Designing a nanobody against a phage protein

Target, a phage protein: MASTHKQDKRAARAKTKAKQNRVKRAAPEVELDPNDQRIDFESVDLTDLFKLMRDAEAISQQAMCKAFLSHPLLVLVFEQEGEEGAMDFILAALMEYREWSAGADETQALAWIESAEFQTDYVAASDEIAADNA

Starting nanobody binder, numbered sequentially along the chain: ELQLVESGGGLVQAGGSLTVSCAASGRTLSNLYMGWSRQAPGKERELVAVIDDDGLTLYADTVKGRFTISRDNAKNTLYLQMNSLKPEDTAMYYCAAFPRNPRSPLYWGQGTQVTVSG

This is the structural model for those sequences.
């Protein structure tokens, strides 16, 4: 129940937030607030990240999750968006990865992310990263 | 406290090349992720490139193939080599450093101006 609807809601909220920030900053002739250091991630080319994830996935799904979650881009997203916003980015990126790597449609990508196997590997990767940073 | 100081900005003709540098002090770079962002007047700040502590890189669409991020941990310095520069690359360029732990603070420099004419 909550997983598909929550994921759609999170994705929609992330798009709205990014659009509002872009419109505000693009407003004609208004100088940007120098304390607003937020980065627009919309234009980032994820292809190189996806290639790393695919290469790691050849070892295991857990290795793929670790390569993804420990990537400097993801660390930067987490710092900027906070825990809730980072989850929205993570979901969108993983769906894009599954579409890119496996040709999945949206429903198939979401089912993959929600599967017990994926969730187990994702948590194990997160635990590895926490242990490496200890 | 980690301090980041960018340098090497300037005026360059379209099609030209320029390297900007970011010197770090107060902490070594060896365990840090680093990156460059840029902001043109009236535009949102955008990511240019990131590099991990082992040298793995990722680039923005608009600079891929033209820009190269690199780090020299012995000199505590981050570089951005910019080739085939376009007027659209005109911006203030900011260096970033951040620990692998996503809950740790992000550090920014003051920026260096790159202006591409032509």
């Amino acid at each position: 129940m909550a997983s598909t609807h929550k994921q759609d809601k999170r994705a929609a909220r992330a798009k709205t937030k990014a659009k509002q920030n872009r419109v505000k900053r693009a407003a004609p002739e208004v100088e940007l607030d120098p304390n607003d250091q937020r980065i627009d991630f919309e234009s980032v080319d994820l292809t190189d990240l996806f290639k790393l994830m695919r290469d790691a996935e050849a070892i295991s799904q857990q290795a793929m999750c670790k390569a993804f979650l420990s990537h400097p881009l993801l660390v930067l997203v987490f710092e900027q968006e906070g825990e809730e916003g980072a989850m929205d980015f993570i979901l969108a990126a993983l769906m894009e990865y599954r579409e890119w790597s496996a040709g999945a449609d949206e429903t198939q990508a979401l089912a993959w992310i929600e599967s017990a196997e994926f969730q187990t590997d994702y948590v194990a990767a997160s635990d590895e990263i926490a242990a490496d940073n200890a | 406290e980690l301090q980041l100081v960018e340098s090497g900005g300037g005026l360059v003709q379209a099609g030209g090349s320029l390297t900007v540098s970011c010197a770090a002090s107060g902490r070594t770079l060896s365990n840090l992720y680093m990156g460059w962002s840029r902001q043109a007047p009236g535009k949102e700040r955008e990511l240019v490139a990131v590099i991990d502590d082992d040298g793995l890189t990722l680039y923005a669409d608009t600079v891929k193939g033209r820009f190269t991020i690199s780090r020299d941990n012995a000199k505590n310095t981050l570089y951005l080599q910019m080739n085939s520069l376009k007027p659209e690359d005109t911006a203030m360029y900011y260096c970033a450093a951040f620990p692998r732990n996503p809950r740790s603070p992000l550090y920014w420099g003051q920026g260096t101006q790159v202006t591409v004419s032509g």

All structures and binding outcomes here are predictions from modeled complexes, not measurements.

1. Q: L58, in the binder's CDR2 loop, rests against target V44, L49 and H71. Does the mutation L58→F improve predicted recognition of the target?

A: No, it worsens greatly, and the starting design remains the current lead. No reliable binding pose emerges, perhaps because the aromatic ring is too bulky for the space leucine fills.

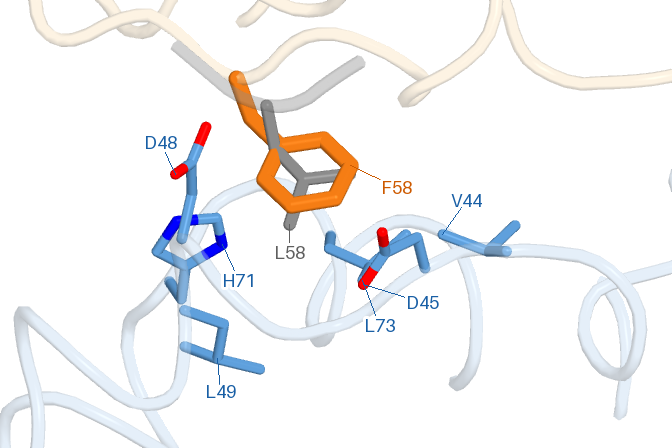
L58→F with target V44, D45, D48, L49, H71 and L73, showing the old side chain in gray, the new one in orange and target residues in blue. Throughout, dashed lines are the polar contacts of just the one model drawn; the description keeps to bonds found in a majority of the models.

2. Q: Binder R100, in CDR3, only grazes target V75 and N133. What is the expected affinity change for R100→K?

A: An increase, so this variant becomes the current lead. Lysine grazes the same residues, while binder L58 gains contact with target D48 and binder L47 loses target L76. The charge is unchanged, and the local contacts do not explain the gain.

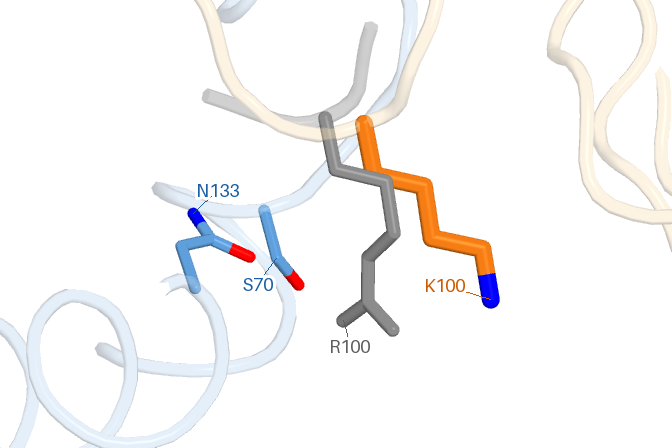
R100→K with target S70 and N133.

3. Q: In the binder's CDR3, F98 lies against target P72, V75 and L76, and N101 meets target N133. Is the F98→L/N101→R version predicted to be a better binder than the current lead?

A: No, it is predicted to be far poorer and is set aside. It cannot be placed on the target with any certainty. Leucine may cover the hydrophobic patch less well, or arginine may fit badly, but this step cannot separate the two.

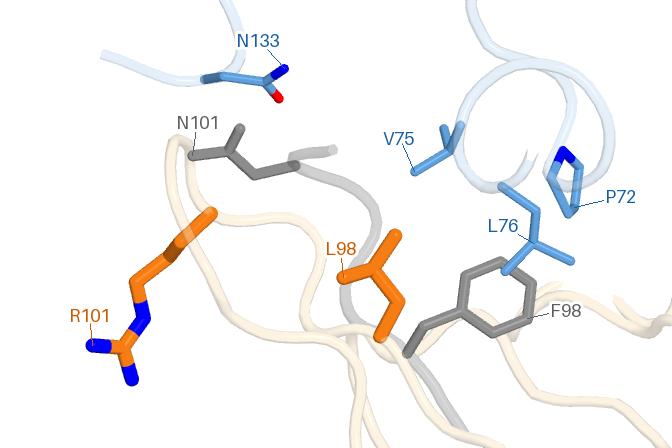
F98→L/N101→R with target P72, V75, L76 and N133.

4. Q: Also in CDR3, binder P102 touches target F78, while binder P105 has no consistent partner. If the bar is predicted binding at least as good as the current lead's, does P102→W/P105→G clear it?

A: Yes, and surpasses it, so both mutations carry forward. W102 touches target F78, E79 and E83, and G105 makes a backbone hydrogen bond to E79. Among other shifts, binder R103 gains a salt bridge to target E83, while binder L58 loses target D48 and L49. Either the larger ring or a more flexible loop could be responsible.

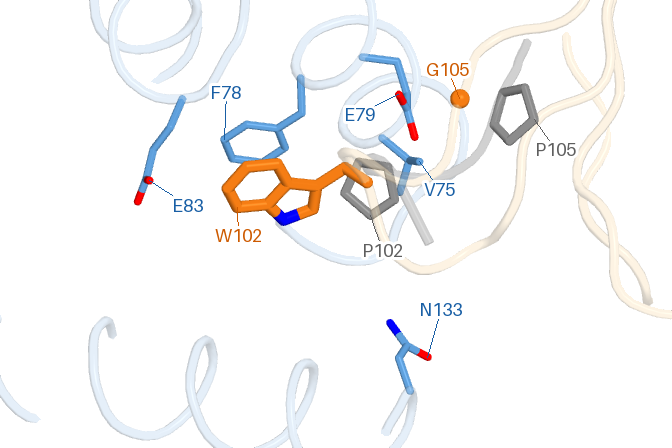
P102→W/P105→G with target V75, F78, E79, E83 and N133.

5. Q: Binder L56, in CDR2, leans on target L52. Does L56→N confer better recognition in the model?

A: Yes, predicted recognition improves, and N56 joins the current lead. Asparagine still touches L52. Binder L47 and L58 regain target L76 and L49, respectively, and binder Y59 forms a backbone hydrogen bond with target D45, although some contacts with target I39 and E79 go. The benefit may come from how the surrounding region settles.

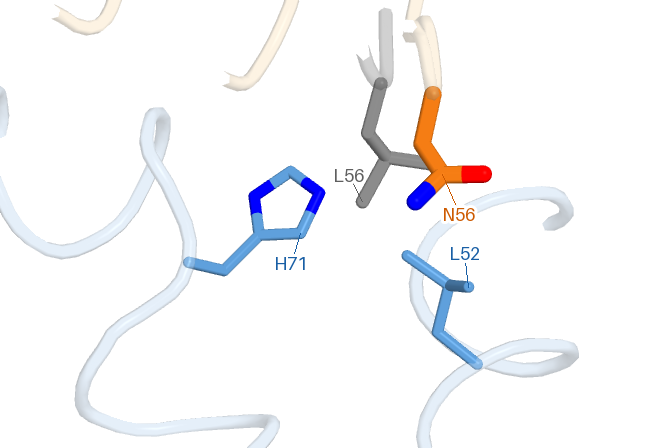
L56→N with target L52 and H71.

6. Q: Binder W102 now sits against target V75 and F78. What affinity change is expected for W102→G?

A: None to speak of, and the current lead keeps W102. Glycine merely brushes target V75 and N133, while binder N101 gains a backbone hydrogen bond to N133. Losing so large a side chain at so little cost suggests that its contacts bring little net benefit.

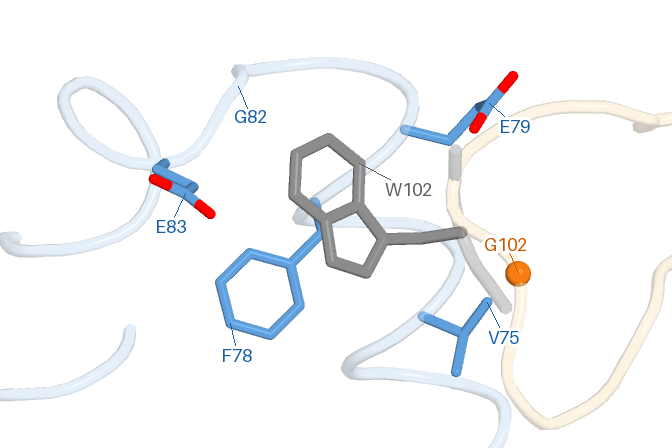
W102→G with target V75, F78, E79, G82 and E83.

7. Q: Binder N56 touches target L52. Is the N56→D version expected to bind better than the current lead?

A: No, it is a much poorer binder in the prediction, so N56 stays. The model finds no convincing pose. Aspartate is nearly the same shape as asparagine, which points to its negative charge as the likely problem beside a nonpolar target side chain.

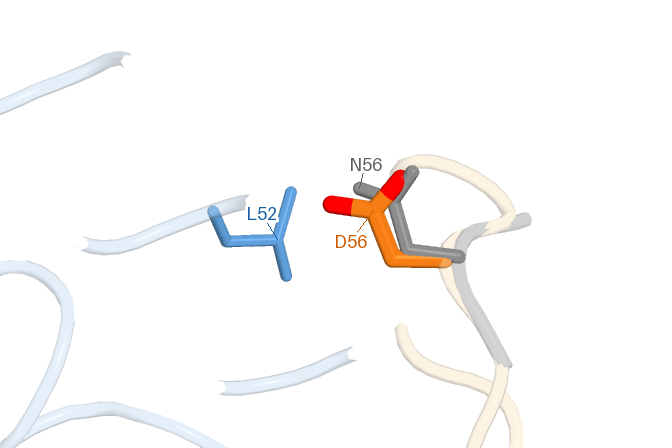
N56→D, overlaid on the earlier design's pose, with target L52.

8. Q: Binder D52, in CDR2, contacts target P72. Does D52→I at least match the current lead's predicted binding?

A: No, it falls far short and is dropped, with no dependable pose to inspect. A hydrophobic residue might seem a natural partner for proline, but the branched isoleucine may crowd the site, or aspartate may help hold the loop in shape.

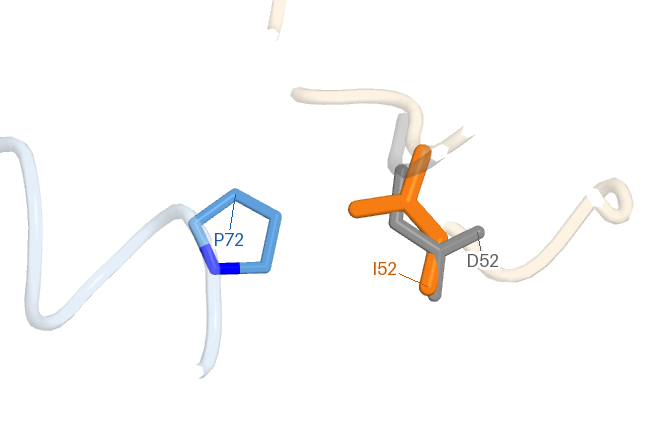
D52→I with target P72.

9. Q: Binder N56 still lies beside target L52. Does N56→T improve modeled recognition?

A: No, it worsens sharply, and N56 is retained. Threonine keeps the L52 contact, but binder L47 loses target F41 and L76, and binder Y59 loses its backbone bond to target D45. Being small and neutral is apparently not enough here, and branching close to the backbone may shift the loop.

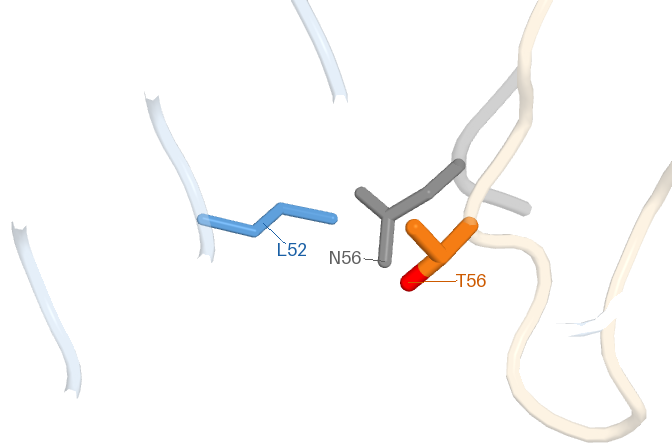
N56→T with target L52.

10. Q: Binder W102 contacts target V75 and F78. What is the expected affinity change for W102→P, which restores the starting residue?

A: An increase, making this the current lead. Proline touches F78, and binder R103 gains a backbone hydrogen bond to target E79 as binder L106 loses contact with that residue. Since tryptophan and glycine perform alike, proline's rigidity may matter more than size. The result also suggests that P105→G supplies the gain in step 4.

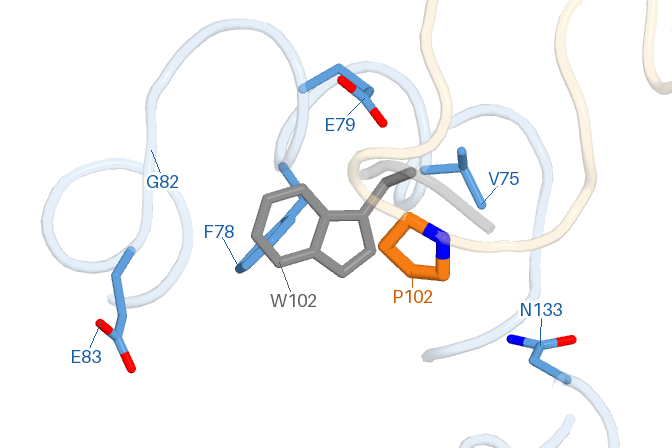
W102→P with target V75, F78, E79, G82, E83 and N133.

11. Q: Binder Y33, in CDR1, hydrogen-bonds to the backbone of target S70 and lies against target P72 and V75. Is the Y33→N version predicted to outperform the current lead?

A: No, it is predicted to bind far more poorly, so Y33 stays. Asparagine keeps only P72, and binder L58 loses target L46 and D48. The shorter side chain probably cannot reach S70 or replace the ring's broad surface.

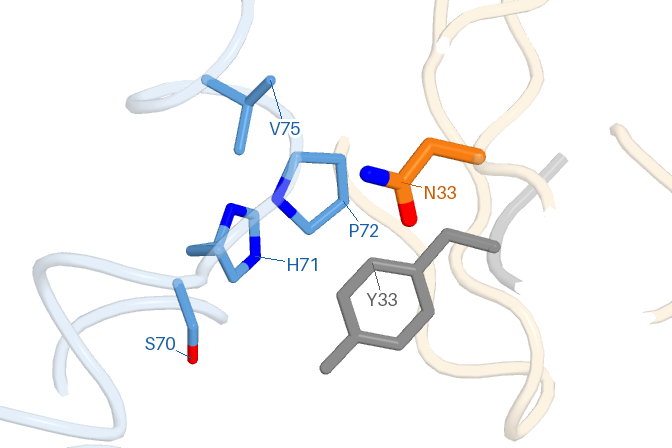
Y33→N with target S70, H71, P72 and V75.

12. Q: Binder G105, in CDR3, makes only glancing contact with target E79. Does G105→K meet the bar set by the current lead?

A: Yes, it roughly matches it in predicted binding, though without a gain G105 stays. Lysine finds no lasting partner despite the acidic residue nearby. Binder L106 gains contact with E79, while binder R103 loses its bond there. A complementary charge seems to add little unless it actually pairs.

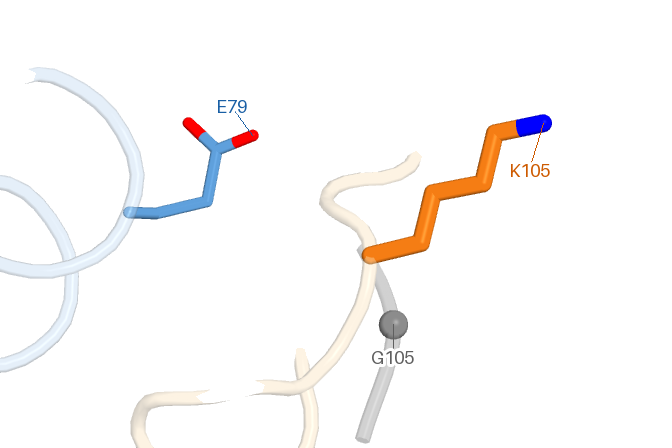
G105→K with target E79.

13. Q: Binder L58 now nestles among target V44, L46, D48, L49, H71 and L73. Does L58→V improve computed recognition?

A: No, it worsens greatly, and L58 is kept. Valine reaches only H71, and binder L47 loses target L76. Together with step 1, this suggests a largely hydrophobic pocket that fits leucine closely, with valine too short and phenylalanine too large.

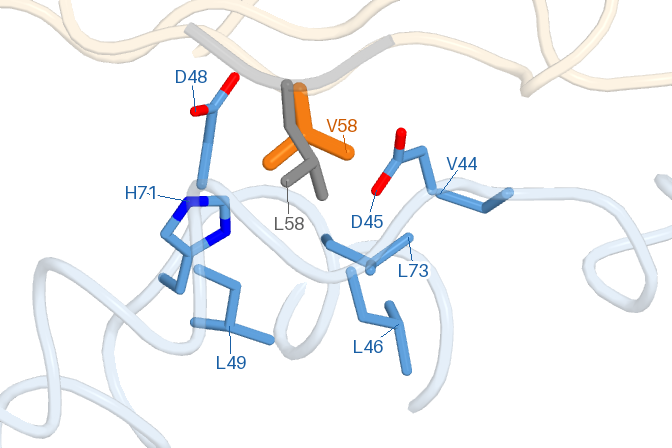
L58→V with target V44, D45, L46, D48, L49, H71 and L73.

14. Q: Binder R103, in CDR3, makes a backbone hydrogen bond to target E79. How is R103→G expected to change affinity?

A: Hardly at all, so the current lead keeps R103. Glycine makes the same bond, which probably explains why the arginine side chain is dispensable.

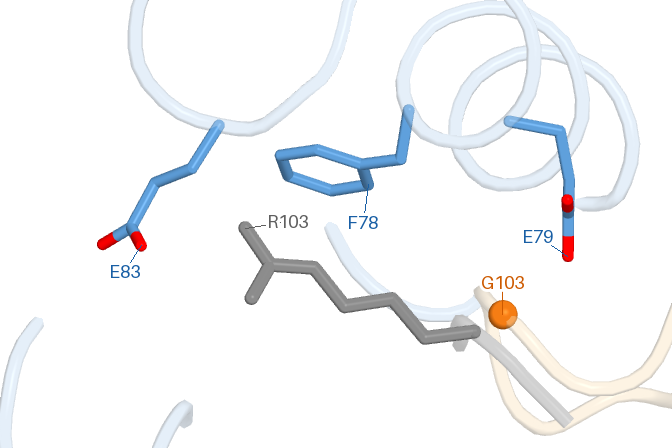
R103→G with target F78, E79 and E83.

15. Q: Binder Y33 covers target P72 and V75 and bonds to the backbone of target S70. Is the Y33→E version a better predicted binder than the current lead?

A: No, it is predicted to be much poorer and is discarded. Its position on the target is uncertain. As in step 11, losing the ring and its hydroxyl is the likely cause, and a charge beside this nonpolar patch may add to the cost.

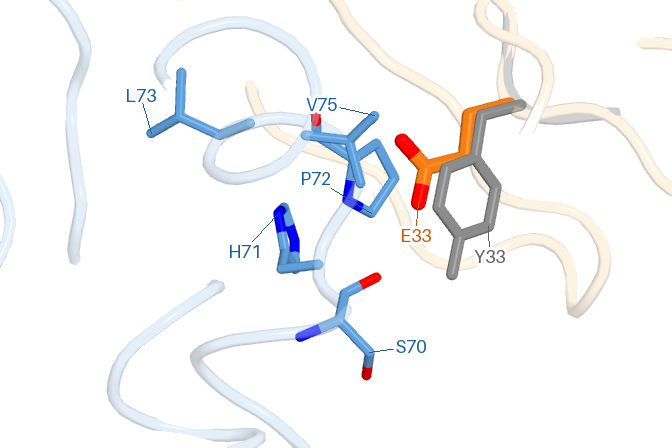
Y33→E, overlaid on the earlier design's pose, with target S70, H71, P72, L73 and V75.

The best design overall comes from step 10. It carries L56→N/R100→K/P105→G and is predicted to bind far better than the start, with a confidently modeled interface.

Final nanobody: ELQLVESGGGLVQAGGSLTVSCAASGRTLSNLYMGWSRQAPGKERELVAVIDDDGNTLYADTVKGRFTISRDNAKNTLYLQMNSLKPEDTAMYYCAAFPKNPRSGLYWGQGTQVTVSG

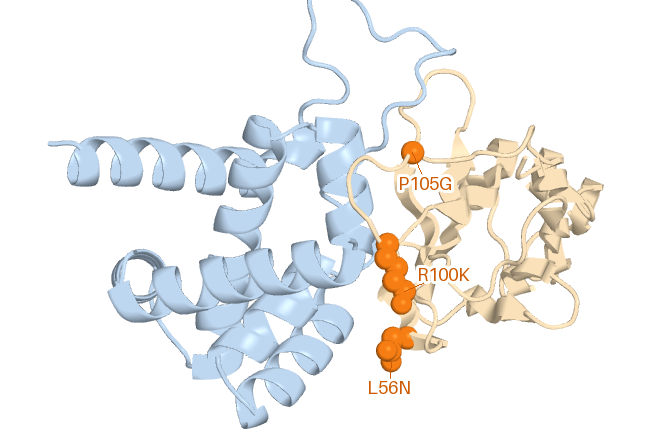
The final complex, with the target in pale blue, the binder in pale orange and side chains that differ from the start as orange spheres.

The predictions favor a binder that closely fits the target's nonpolar helical surfaces. That means leucine at binder position 58, in the pocket around target V44, L49 and H71, and tyrosine at 33, covering target P72 and V75 while bonding to S70. Binder D52 is worth keeping, as are F98 and N101, though those two are tested only together. The framework also takes part, with binder R45, L47 and W108 along target Q37 to V44 and binder K64 forming salt bridges to target D45 and D48, but no step tests these positions.

Around that core, the predictions favor asparagine at binder position 56, lysine over arginine at 100 and proline at 102. Position 105 accepts glycine or lysine and seems better without proline, while 103 appears to need only its backbone. The changes to avoid are resizing the side chain at 58, trading the ring at 33 for a smaller polar or acidic group, putting isoleucine at 52, and placing aspartate or threonine at 56.